Designing an antibody Fv against the UPF0235 protein NSJP_0417

An aspartate stands out at this site, an acidic loop residue on a surface rich in arginines. It belongs to our target, the UPF0235 protein NSJP_0417 from Nitrospira.

Target sequence: MTTSLLCDGKDGTVLTIHLQPKSSRTAWVGKRGDALKVRVAAAPVDGEANDALIAFLAGEFDVAARAISIESGFTGRRKRLLIRGVSARQLEARLSRYGWW

Starting Fv: VH: EVQLVESGGGLVQPKGSLKLSCAASGFTFSDFRMNWVRQAPGKGLEWVARIDYKPYNYATYYADSVKDRFTISRDDSQSMLYLQMNNLKTEDTAMYYCVRPSLLDFSPNSYYNIDYWGQGTLVTVSA VL: DIQMTQSTSSLSASLGDRVTISCRASQDIYLFLNWYQQKPDGTVKVLIYYANNLASGVPSRFSGSGSGTDYSLTISNLEQEDIATYFCQQHLGSTWTFGGGTKLEIK

Structure prediction before any mutation:
Amino acid sequence: MTTSLLCDGKDGTVLTIHLQPKSSRTAWVGKRGDALKVRVAAAPVDGEANDALIAFLAGEFDVAARAISIESGFTGRRKRLLIRGVSARQLEARLSRYGWW
Amino acid sequence: EVQLVESGGGLVQPKGSLKLSCAASGFTFSDFRMNWVRQAPGKGLEWVARIDYKPYNYATYYADSVKDRFTISRDDSQSMLYLQMNNLKTEDTAMYYCVRPSLLDFSPNSYYNIDYWGQGTLVTVSA
Amino acid sequence: DIQMTQSTSSLSASLGDRVTISCRASQDIYLFLNWYQQKPDGTVKVLIYYANNLASGVPSRFSGSGSGTDYSLTISNLEQEDIATYFCQQHLGSTWTFGGGTKLEIK
């Protein structure tokens, strides 16, 4: 379940996201291959969409927004984000309530 | 400095209604989900309700004991949290606390690695 | 609903002692567990969040441990100011659940 979507790193867990900007509201869309798809209610400019994504993930995992950093894909829709202080198993446990996999 | 100040408690008869308020200051209120927690006299802590922030469409969640009787709401422009309590029962008698939860942060002694609780407002439901 | 059980409702210990307070969840909560201290005057603060992270300003004599369904709060070198009731709380799901509390008294 977690091998391609969530990877343990040295300081936390890396999550692969496919980002869809300019949506009516921010929400999970679901699993898409080796990524999780999120839509955000923000303009498709990188700063706003990235901030919306980070705020959404922070709320999902009960972490401060600054504990989340974009490791790759700053200007692209496919992003890898580090979520510090939590393990892949903890993130998977929180996400399991959605039932996508 | 972070402050949470509850108000609106008091004495009310069963089946009555009461609205609690919590004034927040010293932090960006709109960035946080907020909670109500209560404690009946001589009893433990009981979570009552949560309201999420804008990225979650202000979704609300309730303990089974208050579901359909209590409504949590917020006004981000005024930094206010509310709890509308209807059809009150004697078992709702408690000190009600407004709570900003702690969030995990990577820096030790971070501003986020601490919760904030108001001093509470007492609700007494008696005939 | 995830139920949290603190089997010991009160505990007596001496100054300088090492004290362990236990908490059990009705299912695996994956370290989504906090410990709170409520002083006799009613003030509440988080001591430990995410099972084993010390909250800001909390003395290092407090520590948390455990995994799965079983969690513990340990207080080393007990001090007078540690007279309080201690609650565990899960935050895995959309709702919070507190344990019933353990009242700590000093002989």

Every structure and every change in binding described here is a prediction, and none has been measured. Binder residues are marked HC (heavy chain) or LC (light chain), and unmarked residues belong to the target. Numbering is sequential along each chain and follows no antibody scheme.

In the starting model, that aspartate, Asp62, forms a salt bridge with HC Arg33 and a hydrogen bond with LC His91. CDR-H2 lies against the helix carrying Ala55 to Glu60, CDR-H3 reaches from Asp62 toward Arg66 and Arg84, and the light chain meets the helix carrying Gln90 and Arg94. Each round modifies the parent, meaning the best design so far.

Round 1. Relative to the parent, HC p.Phe106Tyr with LC p.Leu31Arg makes the predicted interaction much weaker. In the parent, HC Phe106 of CDR-H3 rests on Arg66, Ala67 and Arg84, and LC Leu31 of CDR-L1 on Gln90. The variant cannot be placed reliably, so its contacts are unknown. A new hydroxyl or a positive charge near a basic helix could be responsible. The parent stays.

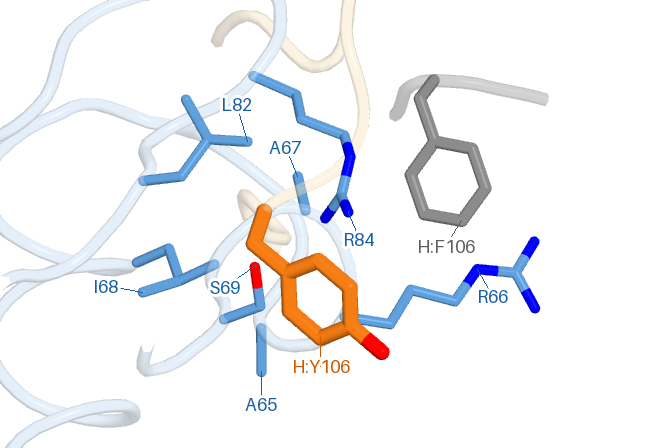
HC p.Phe106Tyr, overlaid on the parent's pose near Arg66, Ala67 and Arg84, with the old side chain gray, the new one orange and target residues blue. Only one of the repeated predictions is pictured each time, with dashes for its possible hydrogen bonds; the text goes by what most predictions agree on, which may be fewer bonds.

Round 2. If HC p.Asp105Asn and LC p.Leu92Ser are introduced, the predicted verdict for binding is severe impairment. HC Asp105 forms a salt bridge with Arg66, which a neutral amide cannot reproduce. LC Leu92, in CDR-L3, lies against Ala93, and serine offers much less nonpolar surface. Either loss could matter, but no dependable pose emerges, and the pair is dropped.

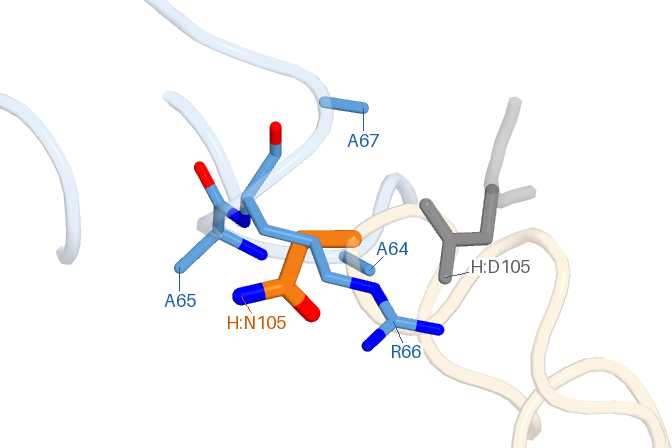
HC p.Asp105Asn, overlaid on the parent's pose beside Ala64 and Arg66.

Round 3. With LC p.Phe32Ser and LC p.Leu92Tyr, the modelled association seems to hold. LC Phe32 covers Gln90 and Arg94, whereas serine hydrogen-bonds to Arg94. LC Tyr92 trades the leucine's contacts with Ala93 and Arg94 for packing and a backbone hydrogen bond at Arg97. Gains and losses may cancel, and the parent is retained.

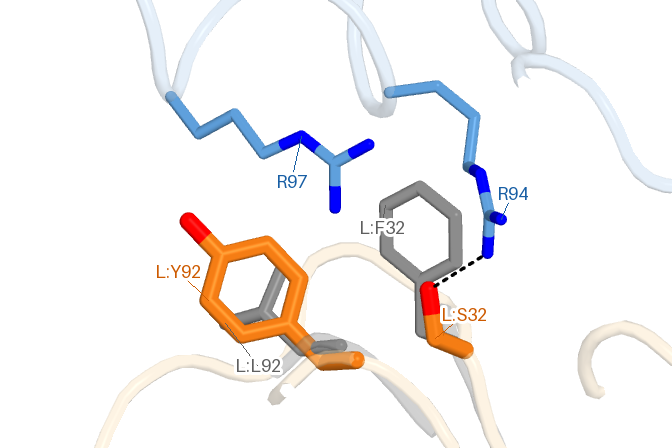
LC p.Leu92Tyr and LC p.Phe32Ser near Arg94 and Arg97, with the parent laid onto the new pose.

Round 4. HC p.Tyr53Asp together with LC p.Leu31Val makes the computed interaction far weaker than the parent's. HC Tyr53, in CDR-H2, hydrogen-bonds to the backbone of Ala55 and Gly59 and leans on Gly59. Aspartate lacks both its reach and its ring, while valine shortens the LC side chain facing Gln90. The variant has no trustworthy pose to separate these effects, and it is discarded.

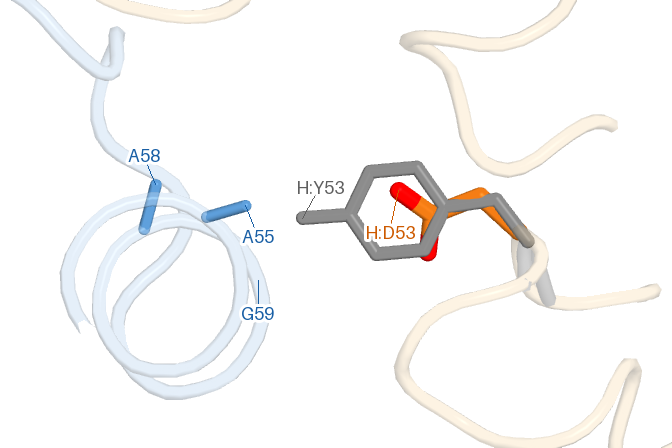
HC p.Tyr53Asp, overlaid on the parent's pose beside Ala55, Ala58 and Gly59.

Round 5. If HC p.Ser107Trp and LC p.Leu31Ser are introduced, the expected verdict is essentially no change. Serine and tryptophan at HC 107 both merely graze Arg66, so the added bulk finds little to hold. LC Ser31 gives up most of the contact with Gln90, and LC His91 loses its hydrogen bond to Asp62. Neither contact appears essential here. The parent stays.

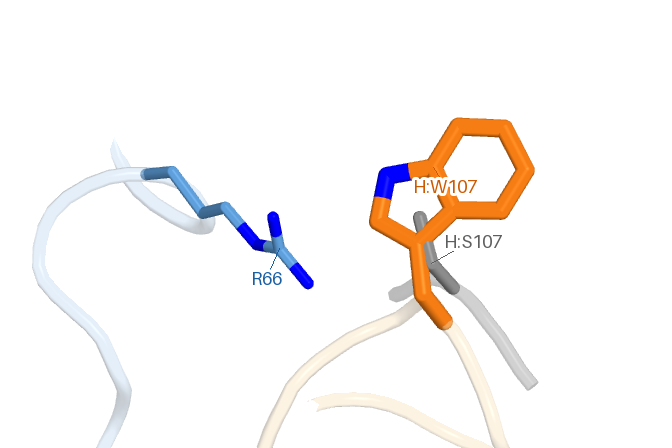
HC p.Ser107Trp beside Arg66.

Round 6. With HC p.Arg33Ser and LC p.Leu92Pro, the predicted association deteriorates sharply. HC Arg33, in CDR-H1, pairs with Asp62, lies on Gly59 and hydrogen-bonds to its backbone. Serine is too short and uncharged to stand in. Proline may also distort CDR-L3 where its backbone bonds to Arg94. Both explanations remain guesses, as no credible pose is found, and neither substitution is kept.

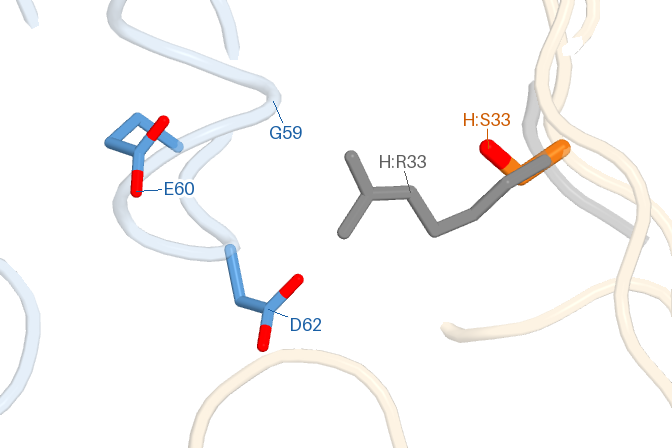
HC p.Arg33Ser, overlaid on the parent's pose near Gly59, Glu60 and Asp62.

Round 7. Relative to the parent, LC p.Gly93Leu makes the predicted interaction stronger. The CDR-L3 glycine only brushes Arg97, and the leucine has no lasting target contact. Elsewhere, HC Arg33 is no longer close to the like-charged Arg94, but some packing on Gly59 and Gln90 is lost. The contacts do not clearly explain the gain, though replacing glycine may stiffen the loop. This variant becomes the parent.

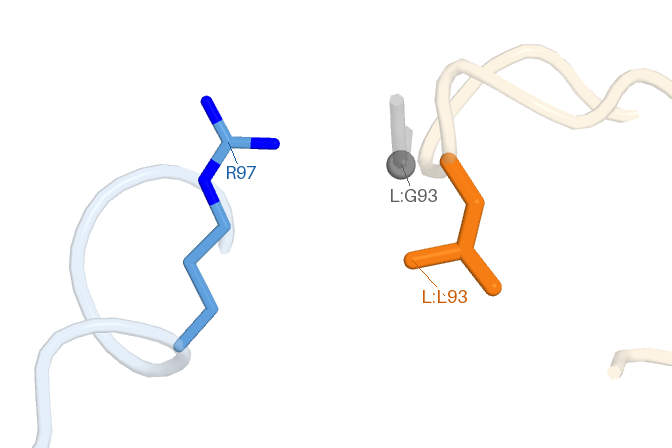
LC p.Gly93Leu near Arg97.

Round 8. If HC p.Tyr56Ala is introduced, the computed verdict is impairment. This CDR-H2 tyrosine spreads over Phe56, Gly59 and Glu60, hydrogen-bonding to Phe56 and Glu60. Alanine keeps none of this, and a new hydrogen bond from HC Asn57 to the Thr26 backbone does not make up for it. The position seems to need a side chain that reaches the helix, so tyrosine stays.

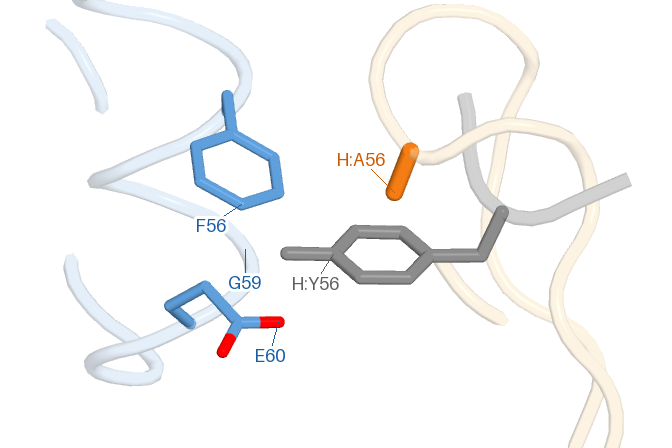
HC p.Tyr56Ala facing Phe56, Gly59 and Glu60.

Round 9. With LC p.Tyr50Phe and LC p.Leu92Phe, the modelled association seems to improve. In the current parent, LC Tyr50 of CDR-L2 only skims Asp62, Gln90 and Arg94, whereas phenylalanine settles against Asp62. LC Phe92 keeps the leucine's contact with Ala93 and adds packing and a backbone hydrogen bond at Arg94. LC His91 also regains its bond to Asp62. Flat rings suit an arginine's long side chain, but the credit belongs to the pair, and both are carried forward.

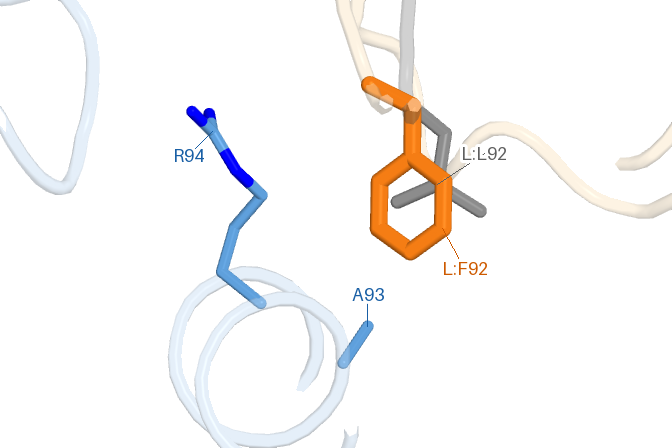
LC p.Leu92Phe beside Ala93 and Arg94.

Round 10. HC p.Phe106Ser with LC p.Phe92Val makes the expected interaction weaker than the parent's. HC Ser106 still touches Arg84 but loses Ala67 and Gly85. LC Val92 leaves Ala93 and Arg94, and its backbone bonds to Arg97 instead. Less surface is covered at both positions, which plausibly accounts for the decline. Both phenylalanines stay.

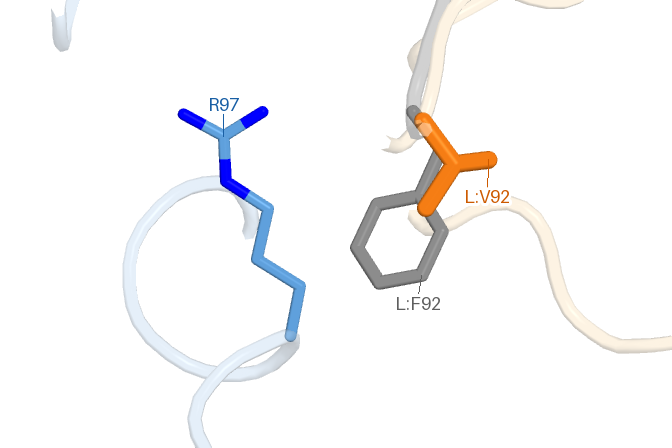
LC p.Phe92Val near Arg97, with the parent laid onto the new pose.

Round 11. If HC p.Tyr56Arg and LC p.Ser94Tyr are introduced, the predicted verdict is improvement. HC Arg56 preserves the packing on Phe56 and Gly59 and the bond to the Phe56 backbone, adding packing and a salt bridge at Glu60. In CDR-L3, where LC Ser94 scarcely reaches Arg97, tyrosine lies against it and hydrogen-bonds to Glu60 and Tyr98. These gains apparently outweigh lost contacts at Asp62 and Ala64, and the pair enters the parent.

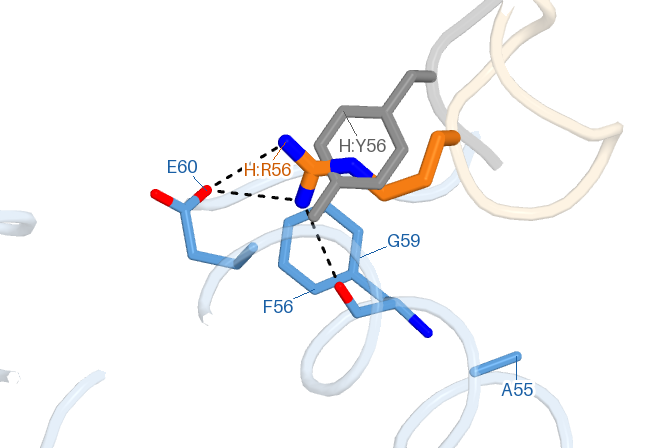
HC p.Tyr56Arg beside Phe56, Gly59 and Glu60.

Round 12. With HC p.Arg56Leu, the computed association seems to hold. Leucine still covers Phe56, Gly59 and Glu60, but the salt bridge and the bond to Phe56 vanish, as do the hydrogen bonds of LC Tyr94. Taken with the alanine result, this suggests that coverage matters more than charge at HC 56. Arginine remains in the parent.

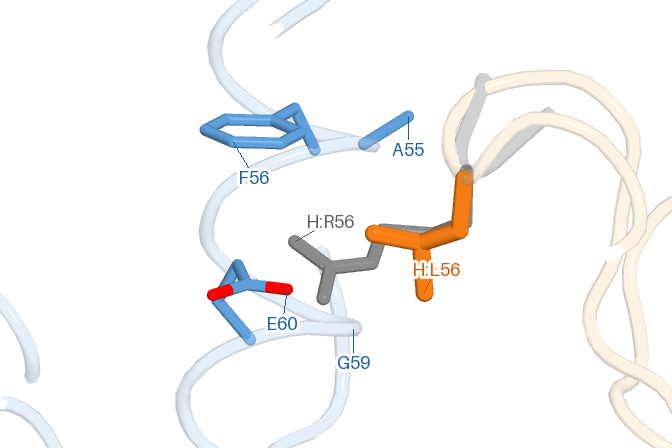
HC p.Arg56Leu beside Phe56, Gly59 and Glu60.

Round 13. Relative to the parent, LC p.Phe92Asp makes the predicted interaction much weaker. The backbone hydrogen bond to Arg94 survives, but the packing on Ala93 and Arg94 is gone, and some new CDR-H3 contacts do not compensate. An acid might look well suited to nearby Arg94 and Arg97, yet it forms no salt bridge. This single substitution argues for nonpolar bulk at LC 92, and phenylalanine stays.

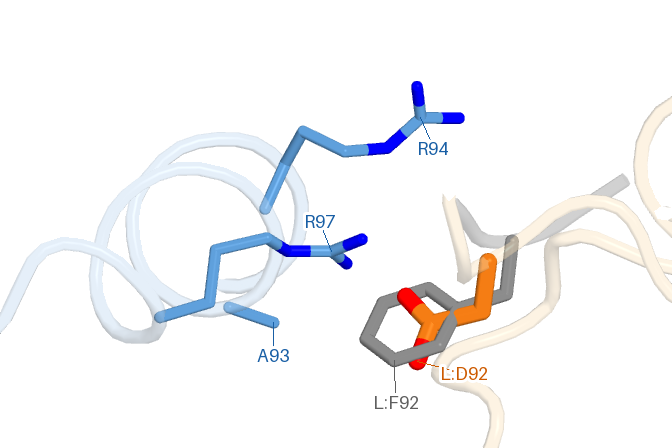
LC p.Phe92Asp near Ala93, Arg94 and Arg97.

Round 14. If HC p.Leu104Tyr and LC p.Tyr94Phe are introduced, the expected verdict is improvement. HC Tyr104, in CDR-H3, keeps the leucine's packing on Asp62 and its backbone hydrogen bond with Ala64, while neighbouring HC Asp105 gains a backbone bond to Arg84. LC Phe94 gives up the hydrogen bonds to Glu60 and Tyr98 but rests on both Glu60 and Arg97. The ring therefore seems more useful than the hydroxyl, although the two substitutions cannot be separated. Both are adopted.

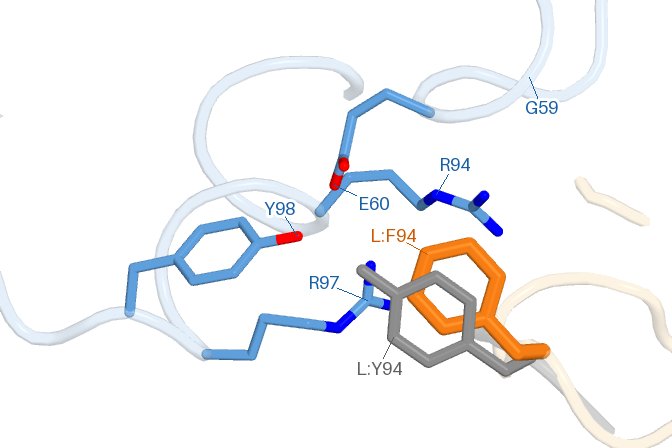
LC p.Tyr94Phe among Glu60, Arg94, Arg97 and Tyr98.

Round 15. With LC p.Phe32Tyr, the modelled association seems to hold. The ring still covers Gln90 and Arg94, and the new hydroxyl bonds to the Phe61 backbone. LC Leu93 gains contact with Arg94, but LC His91 loses its bond to that arginine and LC Phe50 leaves Val63. The exchange looks even, so the parent is unchanged.

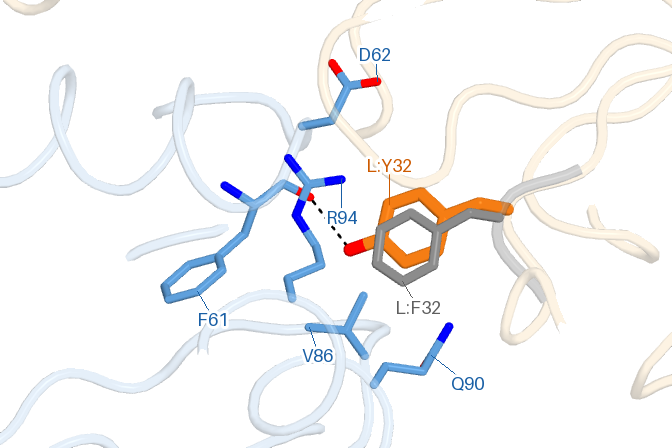
LC p.Phe32Tyr near Phe61, Gln90 and Arg94.

Round 16. HC p.Tyr53Phe with LC p.Phe94Leu makes the computed interaction far weaker than the parent's. Lacking the hydroxyl, HC Phe53 cannot hydrogen-bond to the backbone of Ala55 and Gly59 and hardly meets either. LC Leu94 keeps Arg97 but loses Glu60, and the bond from HC Asp105 to Arg84 disappears. Either substitution could be costly, and neither is kept.

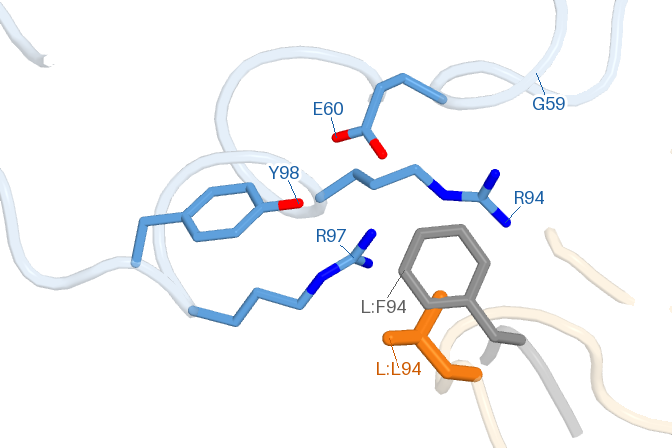
LC p.Phe94Leu near Glu60, Arg94 and Arg97.

Round 17. If HC p.Ser107Gly and LC p.Phe94Ile are introduced, the predicted verdict is severe impairment. HC Ser107 only grazes Arg84, and glycine makes no lasting contact. LC Ile94 loses Glu60 and scarcely reaches Arg97. CDR-H3 also gives up contacts with Asp62, Val63 and Arg84. Glycine may loosen that loop, and isoleucine may be a poor stand-in for a flat ring. The parent stays.

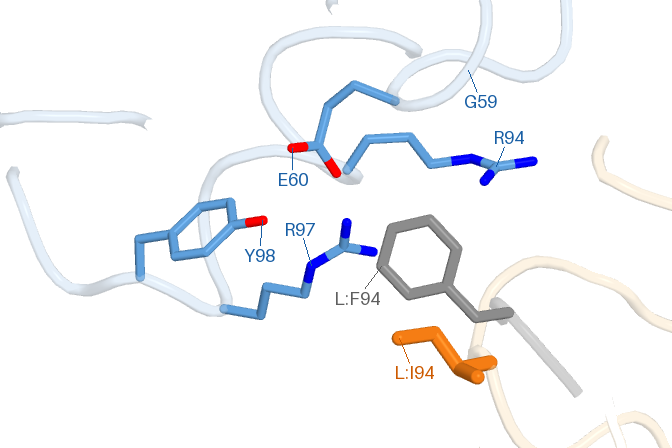
LC p.Phe94Ile near Glu60, Arg94 and Arg97.

The best design overall is the one from round 14. It carries HC p.Tyr56Arg and p.Leu104Tyr, with LC p.Tyr50Phe, p.Leu92Phe, p.Gly93Leu and p.Ser94Phe. Its predicted binding is far better than that of the start, and its interface is modelled with confidence.

Final Fv: VH: EVQLVESGGGLVQPKGSLKLSCAASGFTFSDFRMNWVRQAPGKGLEWVARIDYKPRNYATYYADSVKDRFTISRDDSQSMLYLQMNNLKTEDTAMYYCVRPSLYDFSPNSYYNIDYWGQGTLVTVSA VL: DIQMTQSTSSLSASLGDRVTISCRASQDIYLFLNWYQQKPDGTVKVLIYFANNLASGVPSRFSGSGSGTDYSLTISNLEQEDIATYFCQQHFLFTWTFGGGTKLEIK

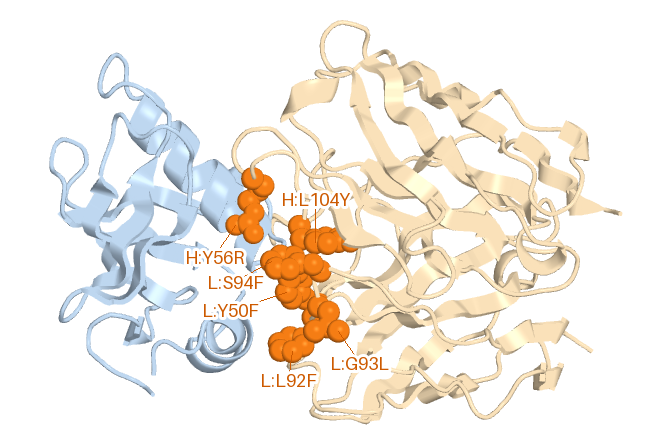
The final complex, with the target pale blue, the binder pale orange and side chains that differ from the start shown as orange spheres.

What does this target want? The predictions favor aromatic rings against its arginines: LC Phe92 on Ala93 and Arg94, LC Phe94 on Glu60 and Arg97, and phenylalanine or tyrosine at LC 32. They favor leucine over glycine at LC 93, and a side chain at HC 56 large enough to cover Phe56 to Glu60, charged or not. LC Phe50 and HC Tyr104 are favored as members of pairs.

The models also support keeping HC Arg33 for Asp62, the HC Tyr53 hydroxyl for the helix backbone, HC Asp105 for Arg66 and HC Phe106 for Arg84 and Gly85, though each was changed only alongside another residue. The clearest things to avoid are aspartate at LC 92 and alanine at HC 56, with less direct evidence against branched aliphatic residues at LC 94. Despite the many charges at this site, the predictions favor covering its side chains closely over adding an opposite charge at the expense of that packing.